Side-chain swaps in a minibinder against a NifU family protein

A loop cysteine, one of two in the site, is the most distinctive residue on this face of the target, the NifU family SUF system FeS assembly protein from Komagataeibacter. The site also includes nonpolar helical side chains and several arginines.

Target sequence: MAQDDLYRSVVLERAKSPRHAGDLPDAALHGQGSNPLCGDRVKLHAMVDAQGRIATLRHETRGCAICTASADLMAERVMGLGCMQVSRLQADLTAAVETGVAPAGLGELSVFAPLHQHRSRIRCAMLPWSALTEMLNDEKDR

Starting minibinder, 71 residues: KKEEAEEILMEYLNVDPKDYKENVKIARKVFKKAYKLFGIEFDEKAFDKAVEDGDYFYENWKPIFKAIDAA

This is the structural model for those sequences.
Amino acid sequence: MAQDDLYRSVVLERAKSPRHAGDLPDAALHGQGSNPLCGDRVKLHAMVDAQGRIATLRHETRGCAICTASADLMAERVMGLGCMQVSRLQADLTAAVETGVAPAGLGELSVFAPLHQHRSRIRCAMLPWSALTEMLNDEKDR
Amino acid sequence: KKEEAEEILMEYLNVDPKDYKENVKIARKVFKKAYKLFGIEFDEKAFDKAVEDGDYFYENWKPIFKAIDAA
Repeated sequence: MAQDDLYRSVVLERAKSPRHAGDLPDAALHGQGSNPLCGDRVKLHAMVDAQGRIATLRHETRGCAICTASADLMAERVMGLGCMQVSRLQADLTAAVETGVAPAGLGELSVFAPLHQHRSRIRCAMLPWSALTEMLNDEKDR
Repeated sequence: KKEEAEEILMEYLNVDPKDYKENVKIARKVFKKAYKLFGIEFDEKAFDKAVEDGDYFYENWKPIFKAIDAA
């Protein structure tokens, strides 16, 4: 499947049927973010283990399909990861959406590489990642 | 009809609006077009309410996907 076709199909399917959406009533960590350009809003709910690795992550996303798909793929991809690994993924995804070339190791996140052609939508994809890394950095300092 | 609907929805995602107001204009145009494709009545008041609440994309996405699945 061509990269643009995969981008289209993954974004639309994850927006339709997110796998990690919802509340997490017992969550120890909460994050949030907003994108004033398109009105995207995201809330994150997480449990981490004693080493600060993500054990469970749910998102509540109100926004465009790109933001929702990014949050859902993020929640799936970062399971078992700590703050430094998440920051490396964030940097790699940033490079992919800015250049159109996805570094190895992004997995399904590489579908966002076509956003390099739609720069106002890059912020939509990156919003959940900003919320996550800020949430995890706050926990790290405790 | 699935391919047509998906192409219409990608019109929203593949543009570079400069501000929120322009983004809402594009979304309204796209959802009206998609609703017309499936014969769904577009409720301007409900859309305006959803814009105020920041839910306009989320609330208008669901009927389109329901219609696609039914086709």

All structures and effects here come from a structural model, so they are plausible predictions that no experiment has checked. Each candidate is made from the parent sequence, the best design at that point, and compared with it. Swaps are always in the binder.

The first candidate changes methionine 10 to arginine and phenylalanine 65 to methionine. Computed binding goes down, and neither swap is kept. In the parent, Met10 lies against target Tyr7, Arg8 and Leu12, and Phe65 against target Leu12 and Lys16. The candidate cannot be placed reliably, so there are no new contacts to explain the result.

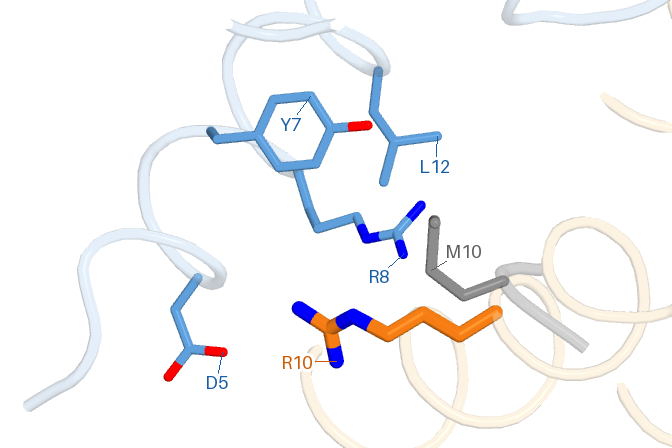
Methionine 10 to arginine, with the old side chain gray, the new one orange, and target Asp5, Tyr7, Arg8 and Leu12 blue. Each close-up shows one of several predicted models, with close polar atoms joined by dashes; some don't hold up in repeat predictions, and the text doesn't count them.

Swapping tyrosine 20 to glutamate leaves computed binding about the same. The tyrosine rests on target Leu37 and Cys38, while the glutamate meets Pro36 and Leu37 in the same loop. Binder Asn23 and Tyr56 also lose contacts with target Cys38, apparently at little net cost. The parent sequence stays.

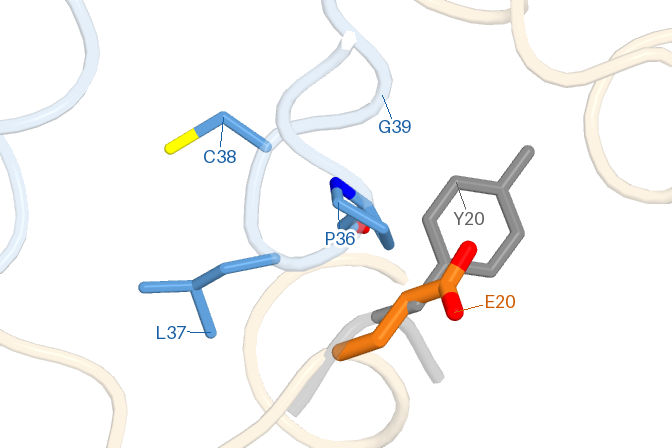
Tyrosine 20 to glutamate, beside target Pro36, Leu37, Cys38 and Gly39.

With valine 15 to serine, the candidate is expected to be a stronger binder. The loop valine only grazes the target, whereas serine hydrogen bonds to target Arg121 through both backbone and side chain. A small hydroxyl probably suits this polar spot better than a branched hydrocarbon. Binder Tyr12 and Asn14 also gain hydrogen bonds, to target Arg121 and Tyr7 respectively. Ser15 is carried forward.

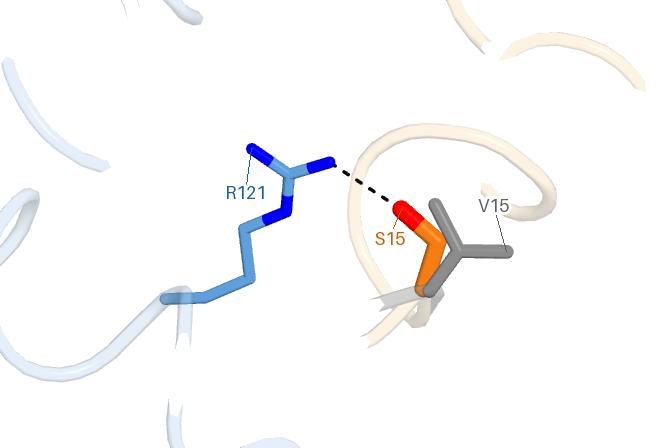
Valine 15 to serine, beside target Arg121.

Asparagine 23 to aspartate is computed to be neutral. Both helix 2 side chains touch target Cys38, and a hydrogen bond to target Arg121 becomes a salt bridge. The cost of stripping water from a carboxylate may offset the added attraction. Asn23 remains.

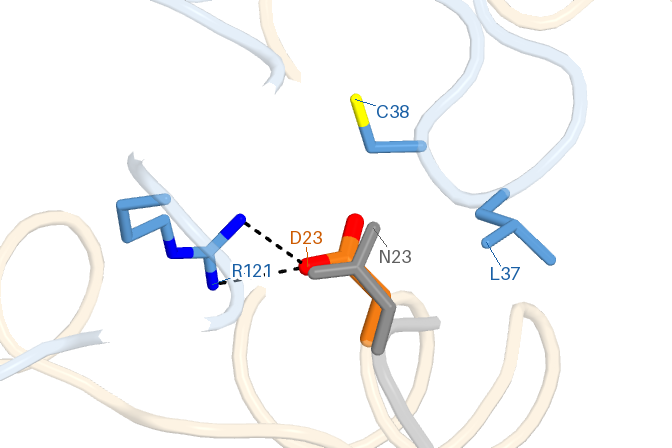
Asparagine 23 to aspartate, with target Leu37, Cys38 and Arg121.

Leucine 13 to methionine, together with tryptophan 61 to glutamate, is favored by the calculation. Met13 keeps the leucine's contacts with target Ala65 and Ile66 and adds a backbone hydrogen bond to target Tyr7. Trp61 covers target Leu12 and Ala65, while Glu61 hardly reaches the surface here, and binder Leu9 now meets that leucine. Helix 1 may be settling more closely, though neither swap can be credited alone. Both enter the parent sequence.

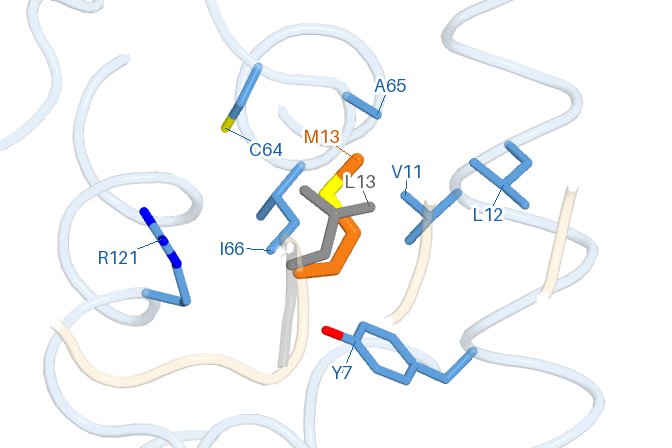
Leucine 13 to methionine, among target residues including Tyr7, Val11, Leu12, Ala65 and Ile66.

Aspartate 19 to proline gives a far poorer predicted binder and is dropped. The loop aspartate only brushes target Leu37, and the candidate has no dependable bound structure, so contacts do not explain the loss. Proline restricts the backbone and may distort the loop leading into helix 2.

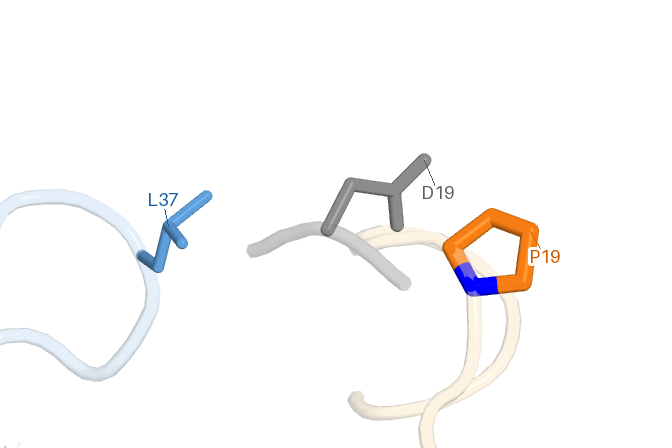
Aspartate 19 to proline, near target Leu37.

The calculation is indifferent to swapping lysine 45 to glutamate. Neither residue makes lasting contact with the target from this helix 3 position, which probably explains why the charge reversal is tolerated. The parent keeps Lys45.

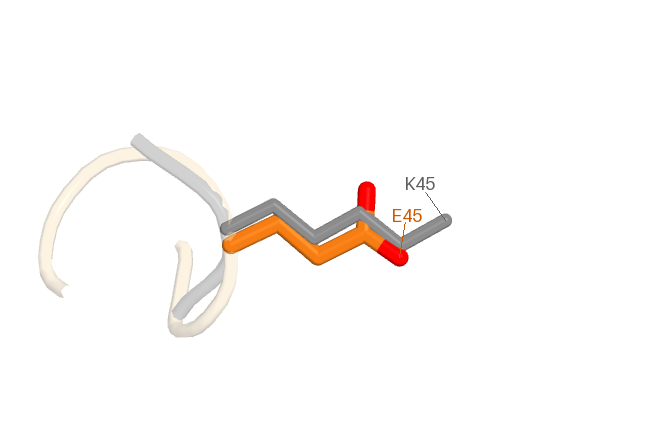
Lysine 45 to glutamate, with no target residue near enough to draw.

Changing tyrosine 12 to phenylalanine makes little difference to predicted binding. The ring still lies on target Arg121 and the backbone hydrogen bond to it holds, while the side-chain hydrogen bond and a contact with target Cys64 disappear. The hydroxyl seems dispensable, but Tyr12 stays.

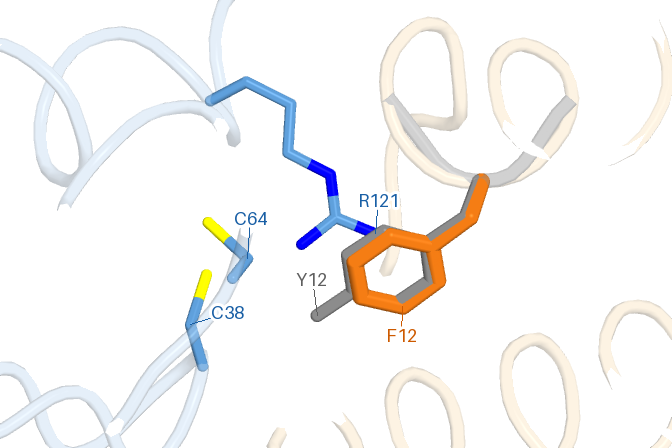
Tyrosine 12 to phenylalanine, with target Cys38, Cys64 and Arg121.

For phenylalanine 57 to methionine, computed binding goes up. Both helix 4 side chains sit on target Gly63 and Cys64, so the contact changes lie elsewhere. Binder Met13 leaves target Ala65 and gains Tyr7, Val11 and Leu12, while binder Met10 releases target Leu12. A flexible chain in place of the ring may let helix 1 fit this nonpolar patch better. Met57 is retained.

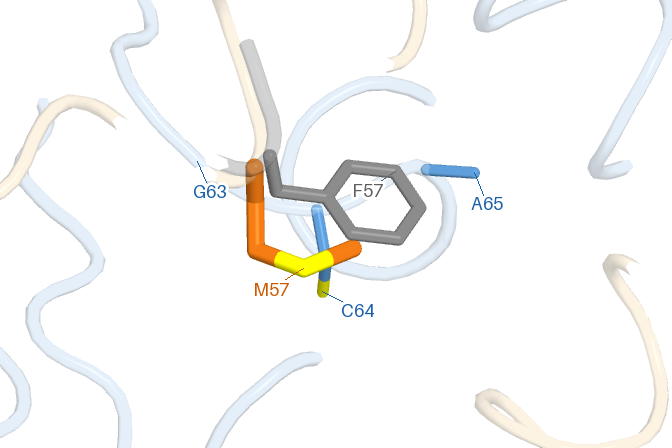
Phenylalanine 57 to methionine, beside target Gly63, Cys64 and Ala65.

Aspartate 16 to glutamate plus phenylalanine 65 to glutamate is strongly disfavored by the calculation. Glu16 preserves the aspartate's hydrogen bonds to target Ser120 and adds one to the backbone of target Arg119. Glu65 keeps target Lys16 but loses the ring's contacts with Leu12 and Ala15. A charge probably suits that nonpolar surface badly, although binder Met13 and Ser15 also lose backbone hydrogen bonds and either swap could contribute. Both are discarded.

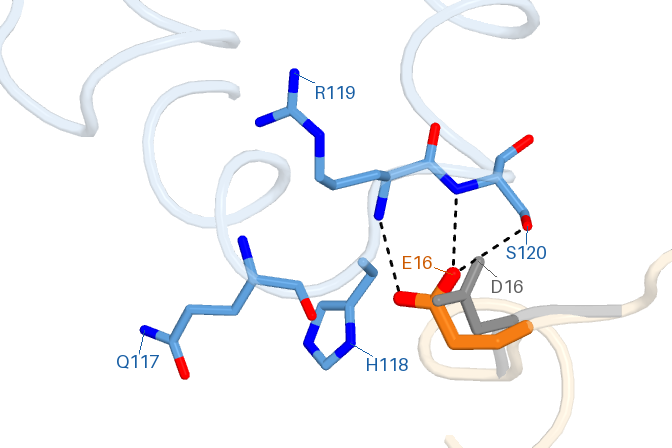
Aspartate 16 to glutamate, with target Gln117, His118, Arg119 and Ser120.

A candidate combining aspartate 16 to threonine with phenylalanine 65 to tryptophan is expected to be a much weaker binder. Thr16 loses the hydrogen bonds to target Ser120. Trp65 still reaches target Leu12 and Lys16 but not Ala15, and binder Met13 parts from target Tyr7. Lost polar bonds, extra bulk or both may be responsible. The parent sequence is unchanged.

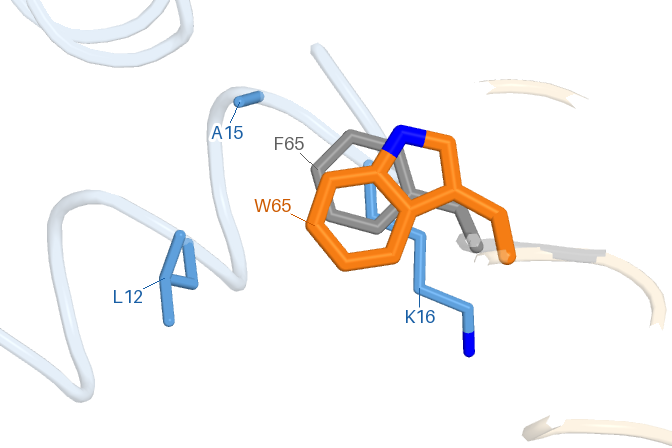
Phenylalanine 65 to tryptophan, beside target Leu12, Ala15 and Lys16.

Tyrosine 20 to glutamate, now paired with proline 63 to lysine, gives a better predicted binder. Glu20 keeps target Leu37 and gives up Cys38, and neither residue at binder position 63 steadily touches the target, so contacts do not account for the gain. Since Glu20 alone is neutral in an earlier parent, removing a proline from helix 4 may help by steadying it, but that swap is never tested alone. Both carry forward.

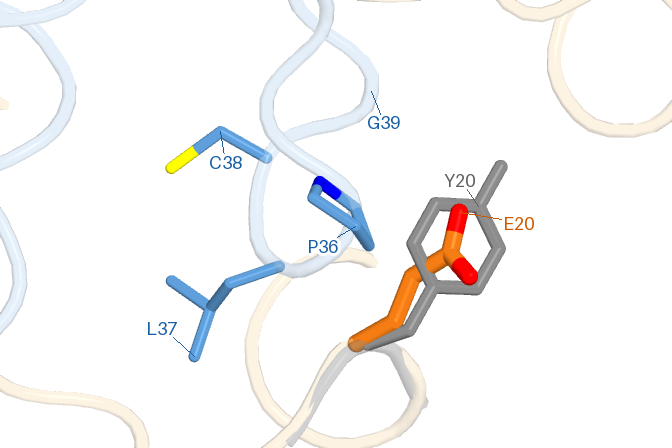
Tyrosine 20 to glutamate, with target Pro36, Leu37, Cys38 and Gly39.

Glutamate 6 to serine with phenylalanine 65 to serine is computed to be unfavorable. Glu6 forms a salt bridge with target Arg8 and touches Leu12, while Phe65 spans target Leu12, Ala15 and Lys16. The serines scarcely reach this helix, probably because they are too short. Their shares of the loss cannot be separated, and neither is kept.

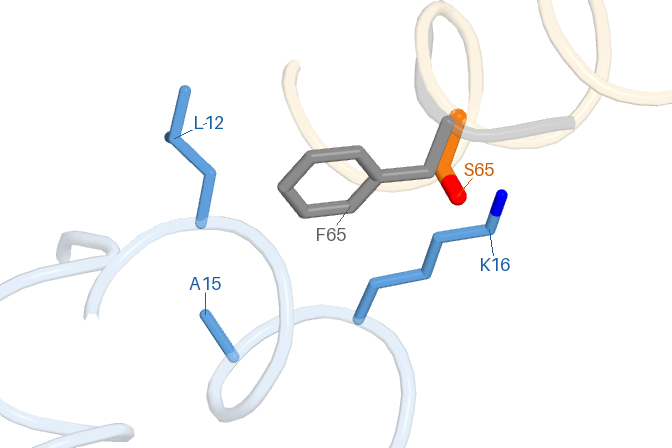
Phenylalanine 65 to serine, near target Leu12, Ala15 and Lys16.

On swapping aspartate 16 to leucine alone, computed binding goes down. Leucine leans on target His118 but cannot replace the carboxylate's hydrogen bonds to the side chain and backbone of target Ser120. Binder Leu9 and Met13 lose contacts too, suggesting that this loop anchor helps position helix 1. Asp16 stays.

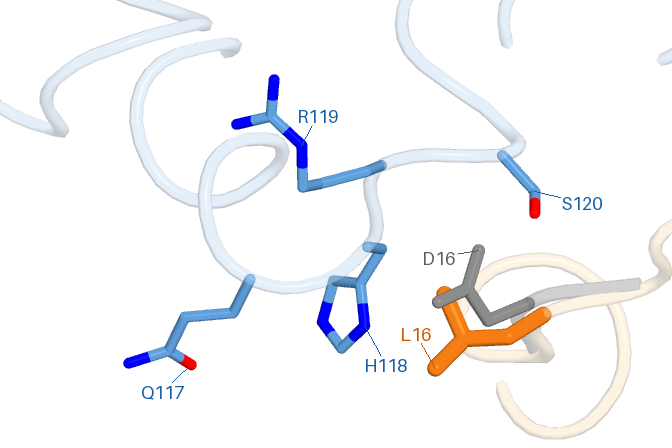
Aspartate 16 to leucine, beside target Gln117, His118, Arg119 and Ser120.

Glycine 54 to aspartate and phenylalanine 65 to glutamate together make a much poorer predicted binder. In its loop, Asp54 keeps the backbone hydrogen bond to target Arg41 and adds contact with Gly39. Glu65 again loses target Leu12 and Ala15. Both candidates carrying Glu65 fall sharply, which points to lost nonpolar packing, though replacing a flexible glycine may also cost something. The pair is set aside.

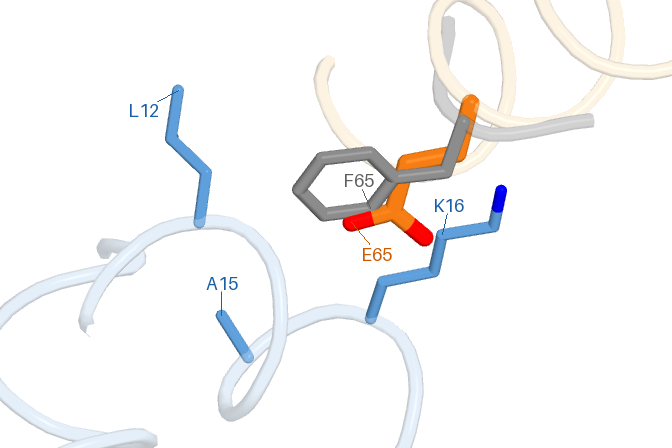
Phenylalanine 65 to glutamate, with target Leu12, Ala15 and Lys16.

With glutamate 3 to glutamine and asparagine 14 to leucine, the candidate is expected to bind about as well as its parent. Gln3 loses a backbone hydrogen bond to target Arg8. Leu14 gives up the side-chain hydrogen bond to target His118, keeps the backbone one, and adds packing against target Tyr7. Gains and losses may cancel, and neither swap is adopted.

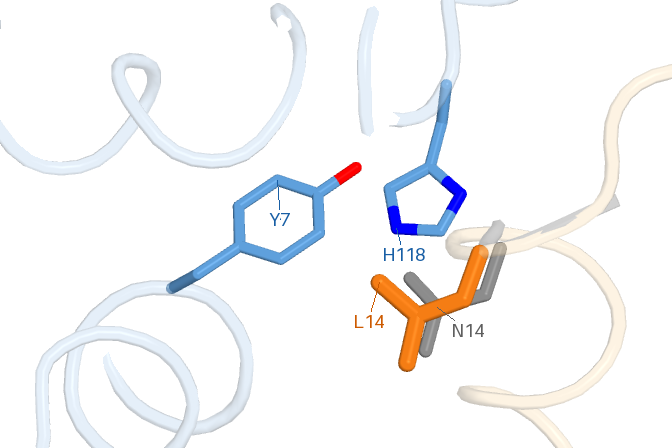
Asparagine 14 to leucine, with target Tyr7 and His118.

Tyrosine 12 to leucine leaves computed binding level. The side-chain contacts with target Cys64 and Arg121 vanish, but the backbone hydrogen bond to Arg121 survives, as it does with phenylalanine. The backbone therefore seems to matter more here than the ring. The parent sequence stands.

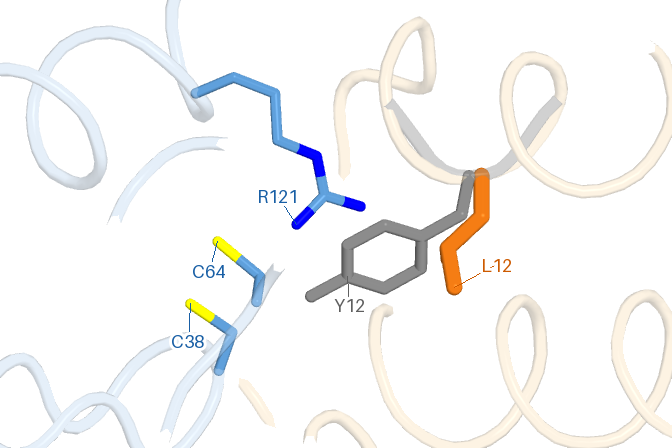
Tyrosine 12 to leucine, near target Cys38, Cys64 and Arg121.

Asparagine 14 to threonine with aspartate 16 to tyrosine is disfavored by the calculation. Thr14 touches target His118 without the asparagine's hydrogen bonds. Tyr16 trades the bonds to target Ser120 for one to the Gln117 backbone and contact with His118. Binder Met13 and Ser15 also lose backbone hydrogen bonds, so the pair probably loosens this whole stretch. Neither swap is kept.

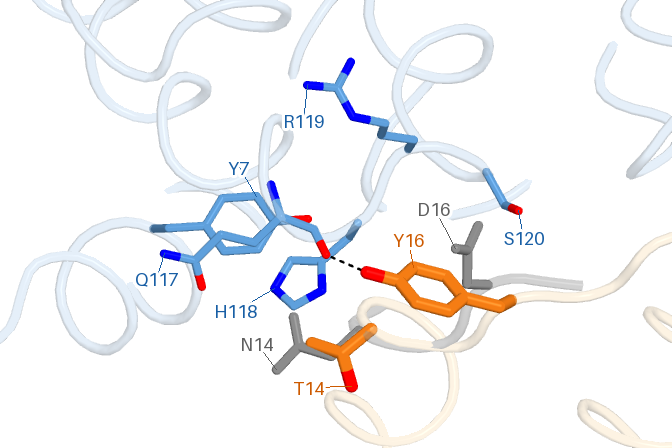
Aspartate 16 to tyrosine and asparagine 14 to threonine, with target Tyr7 and Gln117 through Ser120.

The best design overall carries Met13, Ser15, Glu20, Met57, Glu61 and Lys63. It is expected to be a far stronger binder than the start, and its interface is modelled with confidence.

Final sequence: KKEEAEEILMEYMNSDPKDEKENVKIARKVFKKAYKLFGIEFDEKAFDKAVEDGDYMYENEKKIFKAIDAA

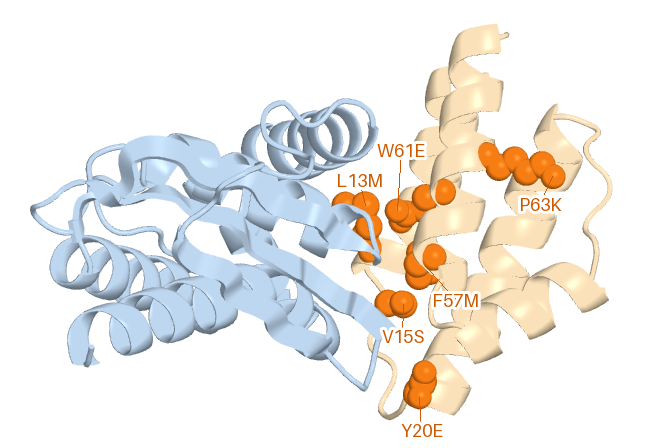
The final complex, with the target pale blue, the binder pale orange and the side chains that differ from the start as orange spheres.

The predictions favor a binder that meets target His118, Ser120 and Arg121 with hydrogen bonds from the end of helix 1 and the following loop. Short polar side chains suit that loop, and single swaps support both Ser15 and Asp16. Binder position 12 accepts phenylalanine or leucine, and position 14 appears to accept leucine, in each case with its backbone hydrogen bond intact.

Along the target helix from Tyr7 to Lys16, the predictions favor nonpolar cover from binder Leu9, Met10, Met13 and Phe65. Every candidate that replaces Phe65 is a poorer predicted binder, though each also carries a second swap. Near target Cys64, methionine is favored over phenylalanine at binder position 57, and in the final model binder Glu61 hydrogen bonds to the backbone of target Ala65. Binder Glu6, Asp55, Glu59 and Asp69 form salt bridges with target Arg8, Arg41, Arg62 and Lys16 respectively, although none is tested alone.

The calculations argue against giving up the aspartate at binder position 16, against a charged, tiny or bulkier residue at 65, and against proline at 19 and possibly within helix 4.